# A nanobody against a PTS EIIB type-1 domain-containing protein

The target was a PTS EIIB type-1 domain-containing protein from Gammaproteobacteria.

Target sequence: MINDKGNLQAKAQKILKALGGIENIVAGKIDNCATRLRIQVKDIEIVNEGLLRRQGALGFIHLQDNQIQVVFFDVHTLAEELRIQAAH

Starting nanobody, numbered sequentially along the chain: QVQLVESGGGLVRPGGSLRLSCAASGSTSSIVAMGWYRQAPGKQRELVARITKRGITIYADSVKGRFTISRDNAKNAVYLQMNSLKPEDTAVYYCNARVNGDEAEDYWGQGTQVTVSS

In silico complex, binder last:
């Protein structure tokens, strides 16, 4: 319920850093459903899950091929902002 | 805390080679990745190469096939072998160490100048 646009942009920046930076994300591989981000990374071992939790992550699922799924409330606008920032 | 000391920079002609070294000291067991970034005048700092503690490497497209990152676990050191150097590689090269804790923390060396010129 706080200023959503500025908070969303700052939250997305911290989430990208927690994922190891934009360089650790496979291009075009940020996807989502209503409750999960689905992200393909190059190296899962540098992902900072503690920082993701501080940004509101509720859980993590590690899949094959360096995919991490991160549970959030209200994922759609966050995922869109992440895709915008990761493209730049 | 982590301290990083770089060495190996210098002046070299196009087509030449240099080897950069970076030694880490301090709380080195918490480092998850080390690597090299570079910054040319008027440009943003960019990733050159990174290696994780498990040995996964990432290279910038502009250096693939010419640069090789490696590590020496006994010395807590990483190396960047730079071959077929081009004037476009001229920059200050910074060693980086990433530590994951409550925040994602990056430690930086002071930088070493690499100049590729006729």
């Amino acid at each position: 319920m706080i200023n959503d646009k500025g908070n969303l942009q700052a939250k997305a920046q911290k989430i990208l850093k927690a994922l190891g930076g934009i360089e650790n994300i496979v291009a075009g591989k940020i996807d989502n459903c209503a409750t999960r981000l689905r992200i393909q990374v190059k190296d899962i071992e540098i992902v900072n899950e503690g920082l993701l939790r501080r940004q509101g992550a509720l859980g993590f699922i590690h899949l094959q091929d360096n995919q991490i799924q991160v549970v959030f409330f209200d994922v759609h606008t966050l995922a869109e902002e992440l895709r915008i920032q990761a493209a730049h | 805390q982590v301290q990083l000391v770089e060495s190996g920079g210098g002046l070299v002609r196009p087509g030449g080679s240099l080897r950069l070294s970076c030694a880490a000291s301090g709380s080195t067991s918490s480092i998850v990745a080390m690597g090299w970034y570079r910054q040319a005048p008027g440009k943003q700092r960019e990733l050159v190469a990174r290696i994780t503690k498990r040995g996964i490497t990432i290279y910038a497209d502009s250096v693939k096939g010419r640069f090789t990152i490696s590590r020496d676990n006994a010395k807590n050191a990483v190396y960047l072998q730079m071959n077929s150097l081009k004037p476009e590689d001229t920059a200050v090269y910074y060693c980086n160490a990433r530590v994951n804790g409550d925040e994602a923390e990056d430690y930086w060396g002071q930088g070493t100048q690499v100049t590729v010129s006729s």

All structures and changes in binding described here were predicted by computer, and none was measured.

## CDR3 and CDR2 on the target's helices and loops

The first variant carried Glu103Asp in CDR3. Binder Glu103 formed a salt bridge with target Arg54, and its backbone made a hydrogen bond to target Asn48. Predicted binding was essentially unchanged, so the starting design remained the parent, the design on which the next variant was built. Asp103, shorter by one methylene group, only grazed target Asn48, Leu51 and Arg54. Since both polar contacts disappeared at no clear cost, they probably contributed little.

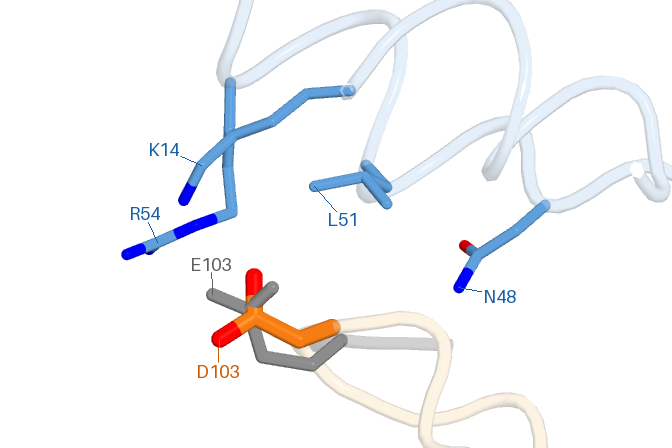
Glu103Asp near target Lys14, Asn48, Leu51 and Arg54, with the old side chain in gray, the new one in orange and target residues in blue. Here and below, any dashes link polar atoms that lie close in one sampled model; the text goes by what most predictions agree on, which may be fewer bonds.

The next variant combined Ile56Val in CDR2 with Ala104Val in CDR3. Ile56 lay against target Asp43, while Ala104 touched target Lys17 and hydrogen-bonded to it through its own backbone. The pair was predicted to strengthen binding and became part of the parent. Val56 still touched Asp43, and Val104 still touched Lys17, although the hydrogen bond was gone, as was one from binder Arg98 to the Lys17 backbone. Valine may have filled the space beside the lysine's hydrocarbon stem better than alanine, but neither mutation was tested alone.

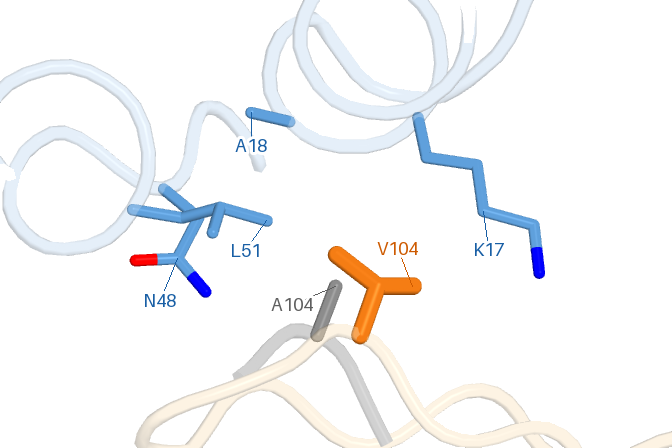
Ala104Val with target Lys17, Ala18, Asn48 and Leu51.

Asp102Tyr changed a CDR3 residue whose only contact was a hydrogen bond from its backbone to target Arg54. The modelled interface improved, and the tyrosine was carried forward. Tyr102 kept that bond and also laid its side chain against the arginine, while binder Val56 gained a contact with target Lys42. An aromatic ring offers a broad surface to an arginine's stem and flat, charged head, which probably explains the gain.

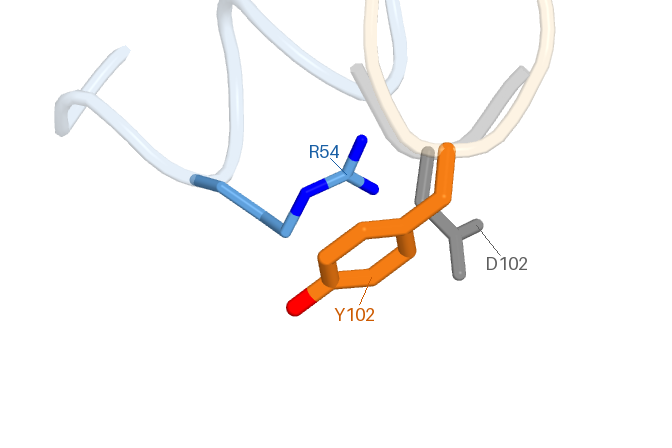
Asp102Tyr beside target Arg54.

Two CDR2 mutations, Thr52Lys and Ile58Leu, came together. Thr52 made a hydrogen bond to target Asp43 and fitted against both Asp43 and Ile46, and Ile58 touched target Glu23 and Lys42. Predicted binding was much weaker, and the parent was retained. The variant could not be placed reliably on the target, so its contacts were unknown. Lysine may have been too long for the threonine's site, although this pair alone could not show which mutation was responsible.

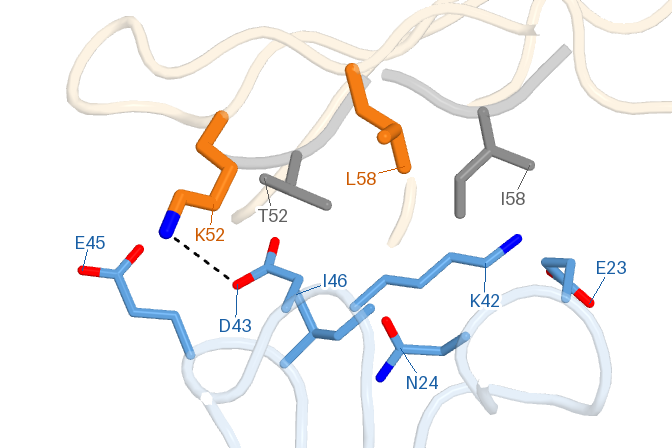
Thr52Lys and Ile58Leu among target Glu23, Asn24, Lys42, Asp43, Glu45 and Ile46.

Tyr102Glu put an acid in place of the ring that rested on target Arg54. This was predicted to weaken binding, so the tyrosine stayed. Glu102 preserved the backbone hydrogen bond but lost the side-chain packing and formed no salt bridge. Both aspartate and glutamate had now fared worse than tyrosine, suggesting that covering this arginine mattered more than placing an opposite charge nearby.

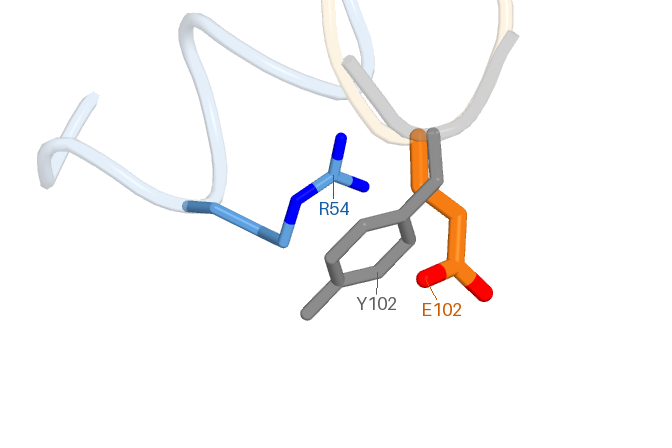
Tyr102Glu beside target Arg54.

## CDR2 and the stretch from target Lys42 to Ile46

Thr52Asp was paired with Arg54Trp, at the binder's own position 54. In the parent, Thr52 engaged target Asp43 and Ile46, and binder Arg54 lay along target Glu45. The modelled interface deteriorated sharply, and neither mutation was kept. No dependable arrangement of the complex emerged. Plausibly, Asp52 was repelled by target Asp43, while tryptophan added bulk and removed a positive charge beside an acidic patch. The two effects could not be separated.

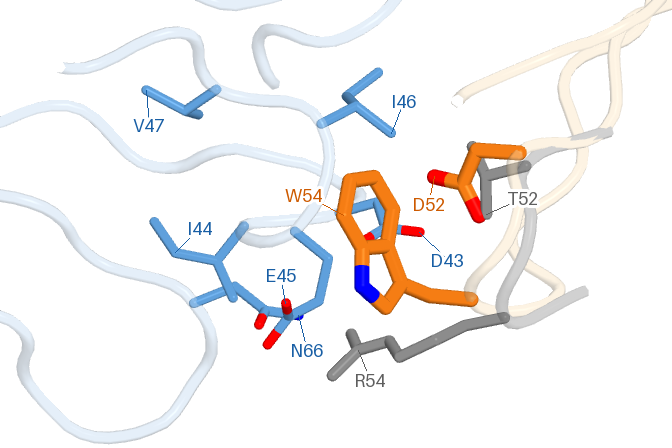
Arg54Trp and Thr52Asp, overlaid on the parent's pose, with target Asp43, Ile44, Glu45, Ile46, Val47 and Asn66.

Ile58Thr changed the hydrophobic side chain that sat against target Glu23 and Lys42. Predicted binding was stronger, and this variant became the parent. Thr58 still touched Glu23 and now made hydrogen bonds to its backbone and to Lys42. Binder Tyr37, in the framework, also gained packing against Glu23, as did binder Arg54 against target Asp43. Threonine keeps the branched shape of isoleucine but is smaller and carries a hydroxyl, which seemed better suited to these polar neighbours.

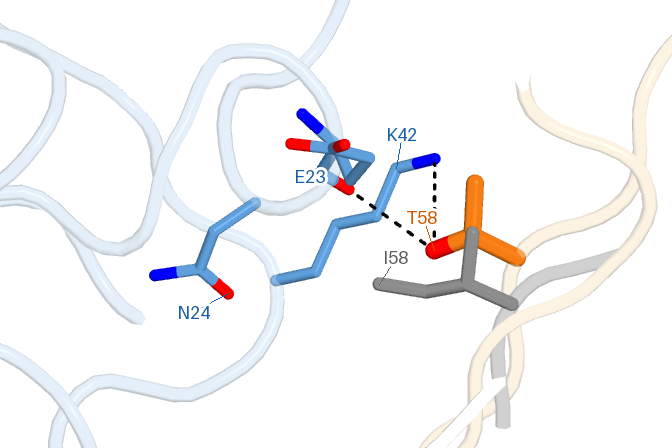
Ile58Thr with target Glu23, Asn24 and Lys42.

## CDR1, and CDR3 around target Asn48

Ser30Gly removed a CDR1 side chain that had no persistent contact with the target. Predicted binding stayed about the same, and the parent was left as it was. Gly30 made no lasting contact either, as would be expected for a position outside the interface.

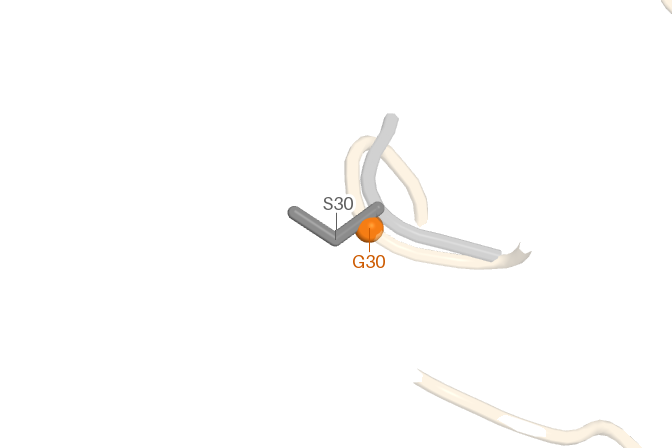
Ser30Gly, with no target residue close enough to be drawn.

Asn100Val altered a CDR3 residue that hydrogen-bonded to the backbone of target Ile46 and touched target Asn48. The mutation was predicted to weaken binding greatly and was discarded. Val100 still touched Asn48, but the hydrogen bond was lost, along with the packing of binder Tyr37 against target Glu23. Valine is close to asparagine in size but has no polar side-chain group, so it probably left the target's backbone without a partner at an important anchoring point.

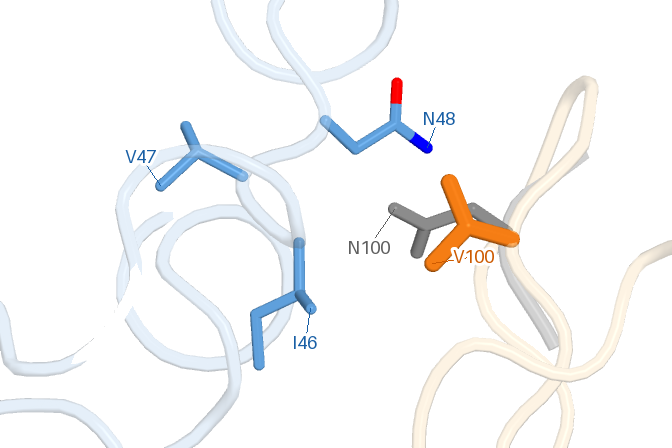
Asn100Val with target Ile46, Val47 and Asn48.

Next door, Gly101Asn added a side chain to a residue that bonded to target Asn48 through its backbone. The modelled interface neither improved nor deteriorated appreciably, so glycine was retained. Asn101 made the same hydrogen bond and nothing more. The position appeared to work through its main chain, with room for an asparagine but no use for it.

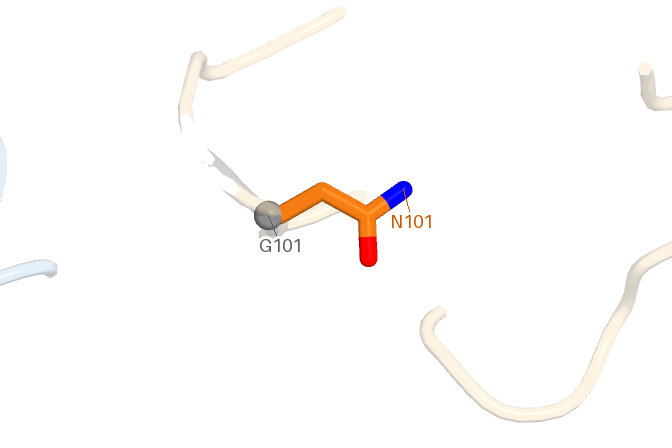
Gly101Asn, with no target residue near enough to appear.

Val104Ile added one carbon to a side chain that by now touched target Lys17 and Asn48. Predicted binding was weaker, and valine stayed in the parent. Ile104 reached target Ala18 and Leu51 as well as the earlier partners, and binder Asn100 gained a hydrogen bond to Asn48. These added contacts did not explain the result. The larger side chain may have crowded the site, and touching more residues need not mean a better fit.

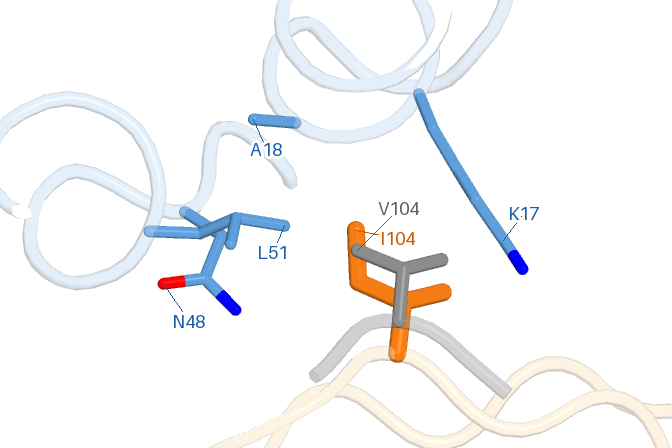
Val104Ile with target Lys17, Ala18, Asn48 and Leu51.

## Contacts with target Asp43, Ile46 and the flanking helices

Arg54Phe and Tyr102Ala were introduced together. Binder Arg54 now lay against target Asp43 and Glu45 and formed salt bridges with both, while Tyr102 covered target Arg54. The modelled interface deteriorated markedly, and the parent stood. Phe54 touched Asp43, Glu45 and Ile46 but could not form salt bridges, and Ala102 kept only the backbone hydrogen bond. Packing was also lost between binder Tyr37 and target Glu23, and between binder Val104 and target Asn48. Losing either the charge pairing or the aromatic cover could have been costly, and their shares remained unknown.

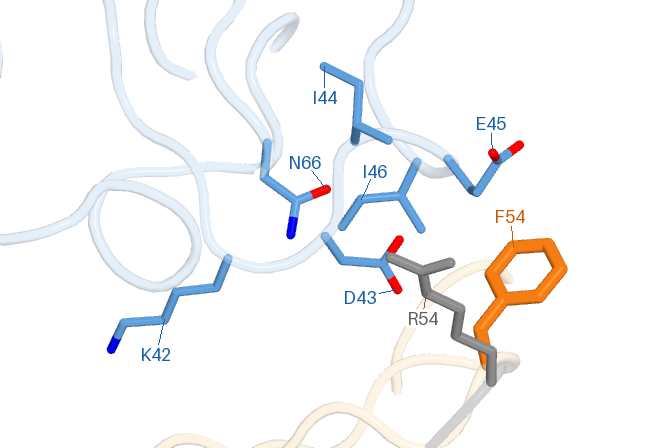
Arg54Phe in the binder, with target Lys42, Asp43, Ile44, Glu45, Ile46 and Asn66.

Val32Leu in CDR1 and Thr52Ile in CDR2 enlarged two residues that both touched target Ile46, with Thr52 also hydrogen-bonding to target Asp43. Predicted binding was far weaker, so both mutations were dropped. The model gave no trustworthy placement from which to read contacts. Isoleucine lacks the hydroxyl that suited Asp43, and two larger side chains may have competed for space around Ile46, but neither could be blamed individually.

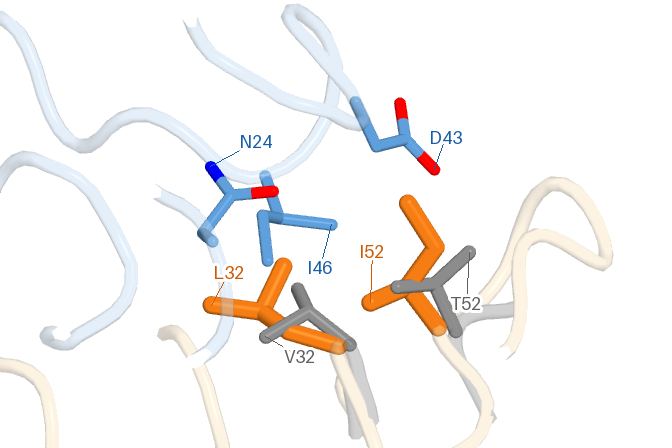
Thr52Ile and Val32Leu, overlaid on the parent's pose, with target Asn24, Asp43 and Ile46.

Val104Leu revisited the valine lying against target Lys17 and Asn48. It was predicted to weaken binding severely and was not kept. The binding orientation became uncertain, leaving no contacts to interpret. Leucine is larger than valine and branches one carbon farther from the backbone. Together with the isoleucine result, this suggested a tight site that favored a compact side chain branched close to the main chain.

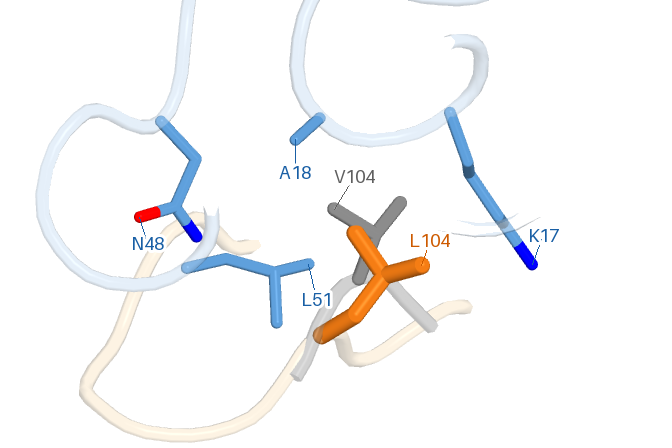
Val104Leu with target Lys17, Ala18, Asn48 and Leu51.

Thr52Lys was then tested alone, again replacing the threonine that bonded to target Asp43 and touched target Ile46. The modelled interface deteriorated drastically, and Thr52 was retained. Once more the nanobody found no well-defined position on the target. This mutation could therefore account for the earlier loss with Ile58Leu, leaving the leucine's own effect unknown. Although lysine complements Asp43 in charge, the site probably needed threonine's small size and hydroxyl, a combination that aspartate and isoleucine also lacked.

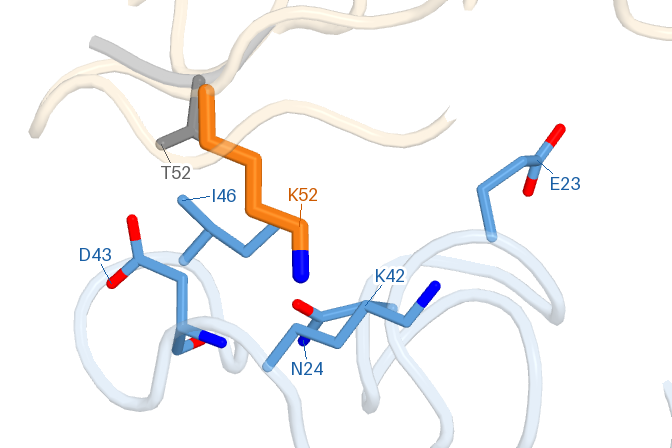
Thr52Lys, overlaid on the parent's pose, with target Glu23, Asn24, Lys42, Asp43 and Ile46.

## Around target Gly20, Lys42 and Arg54

Ser30Gly returned alongside Arg98Leu in CDR3. Ser30 still had no stable target contact, and Arg98 made a hydrogen bond to the backbone of target Gly20. The combination was predicted to strengthen binding, and both mutations entered the parent. Gly30 remained out of contact, Leu98 settled against Gly20, and binder Asp106 gained a salt bridge with target Lys17. Because Ser30Gly alone had made no clear difference in the same parent, Arg98Leu was the likely cause. Leucine could cover the surface that a glycine leaves open, and removing the positive charge may have let Lys17 pair with Asp106.

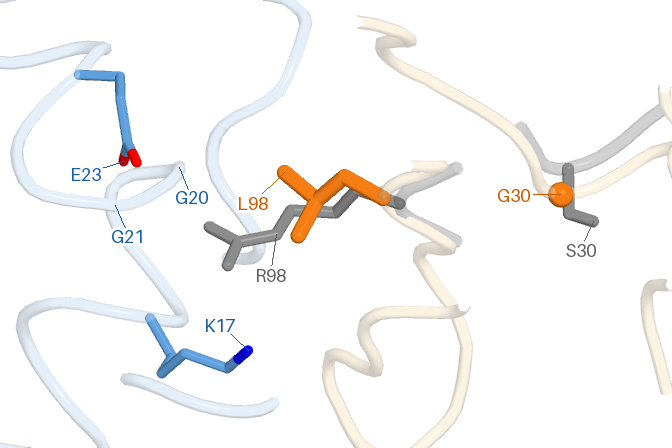
Arg98Leu and Ser30Gly, with target Lys17, Gly20, Gly21 and Glu23.

Val56Pro was combined with Tyr102Lys. Val56 rested on target Lys42 and Asp43, and Tyr102 provided both packing and a backbone hydrogen bond to target Arg54. Predicted binding was much weaker, and the parent was kept. Pro56 only brushed its former partners, and Lys102 made little contact with target Asn48, Leu51 or Arg54. Binder Arg54 lost its salt bridge to target Asp43, and binder Val104 lost a contact with target Leu51. Binder Glu103 regained a salt bridge with target Arg54, evidently too little to compensate. Proline may have distorted CDR2, and lysine may have been repelled by the target's arginine, but the variant did not distinguish these causes.

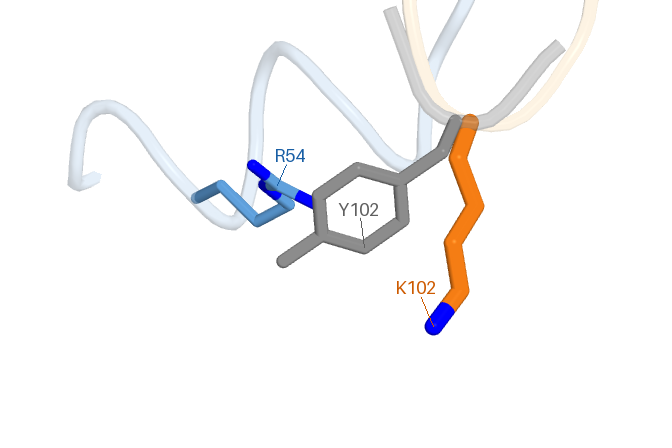
Tyr102Lys beside target Arg54.

## The complete interface

The best design overall carried Ser30Gly, Ile56Val, Ile58Thr, Arg98Leu, Asp102Tyr and Ala104Val. Its predicted binding was much stronger than that of the starting nanobody, and its interface was modelled with confidence.

Final sequence: QVQLVESGGGLVRPGGSLRLSCAASGSTSGIVAMGWYRQAPGKQRELVARITKRGVTTYADSVKGRFTISRDNAKNAVYLQMNSLKPEDTAVYYCNALVNGYEVEDYWGQGTQVTVSS

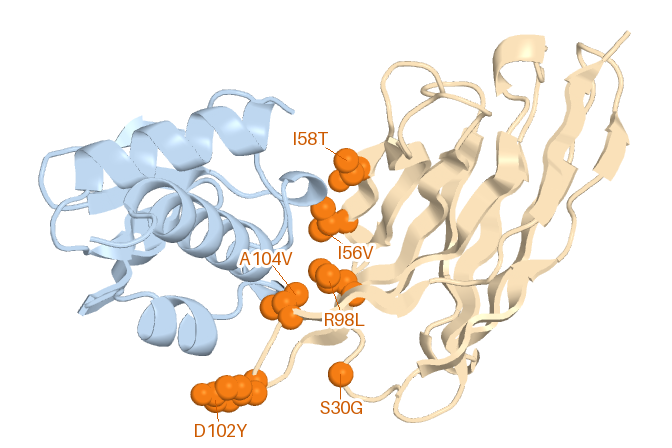
The whole final complex, with the target in pale blue, the binder in pale orange and the side chains that differ from the start as orange spheres.

On the CDR2 side, the predictions favored small hydroxyl-bearing side chains: Thr52 against target Asp43 and Ile46, and Thr58 between target Glu23 and Lys42. Binder Arg54 supplied a positive charge for target Asp43 and Glu45, and Val56 and Val32 added compact packing, though these three were only changed in pairs. Binder Tyr37, Leu47 and Arg50 surrounded target Glu23 and were never varied.

In CDR3, the predictions favored a leucine at 98 against target Gly20, an asparagine at 100 to bond with the backbone of target Ile46, an aromatic ring at 102 over target Arg54, and a valine at 104 against target Lys17, Asn48 and Leu51. Binder Asp106 paired with that lysine, while positions 30, 101 and 103 tolerated the substitutions tried. The predictions argued against larger or charged residues at 52, loss of the polar group at 100, acids at 102 and anything bulkier than valine at 104. More tentatively, they also disfavored aromatics at binder position 54, proline at 56, and alanine or lysine at 102.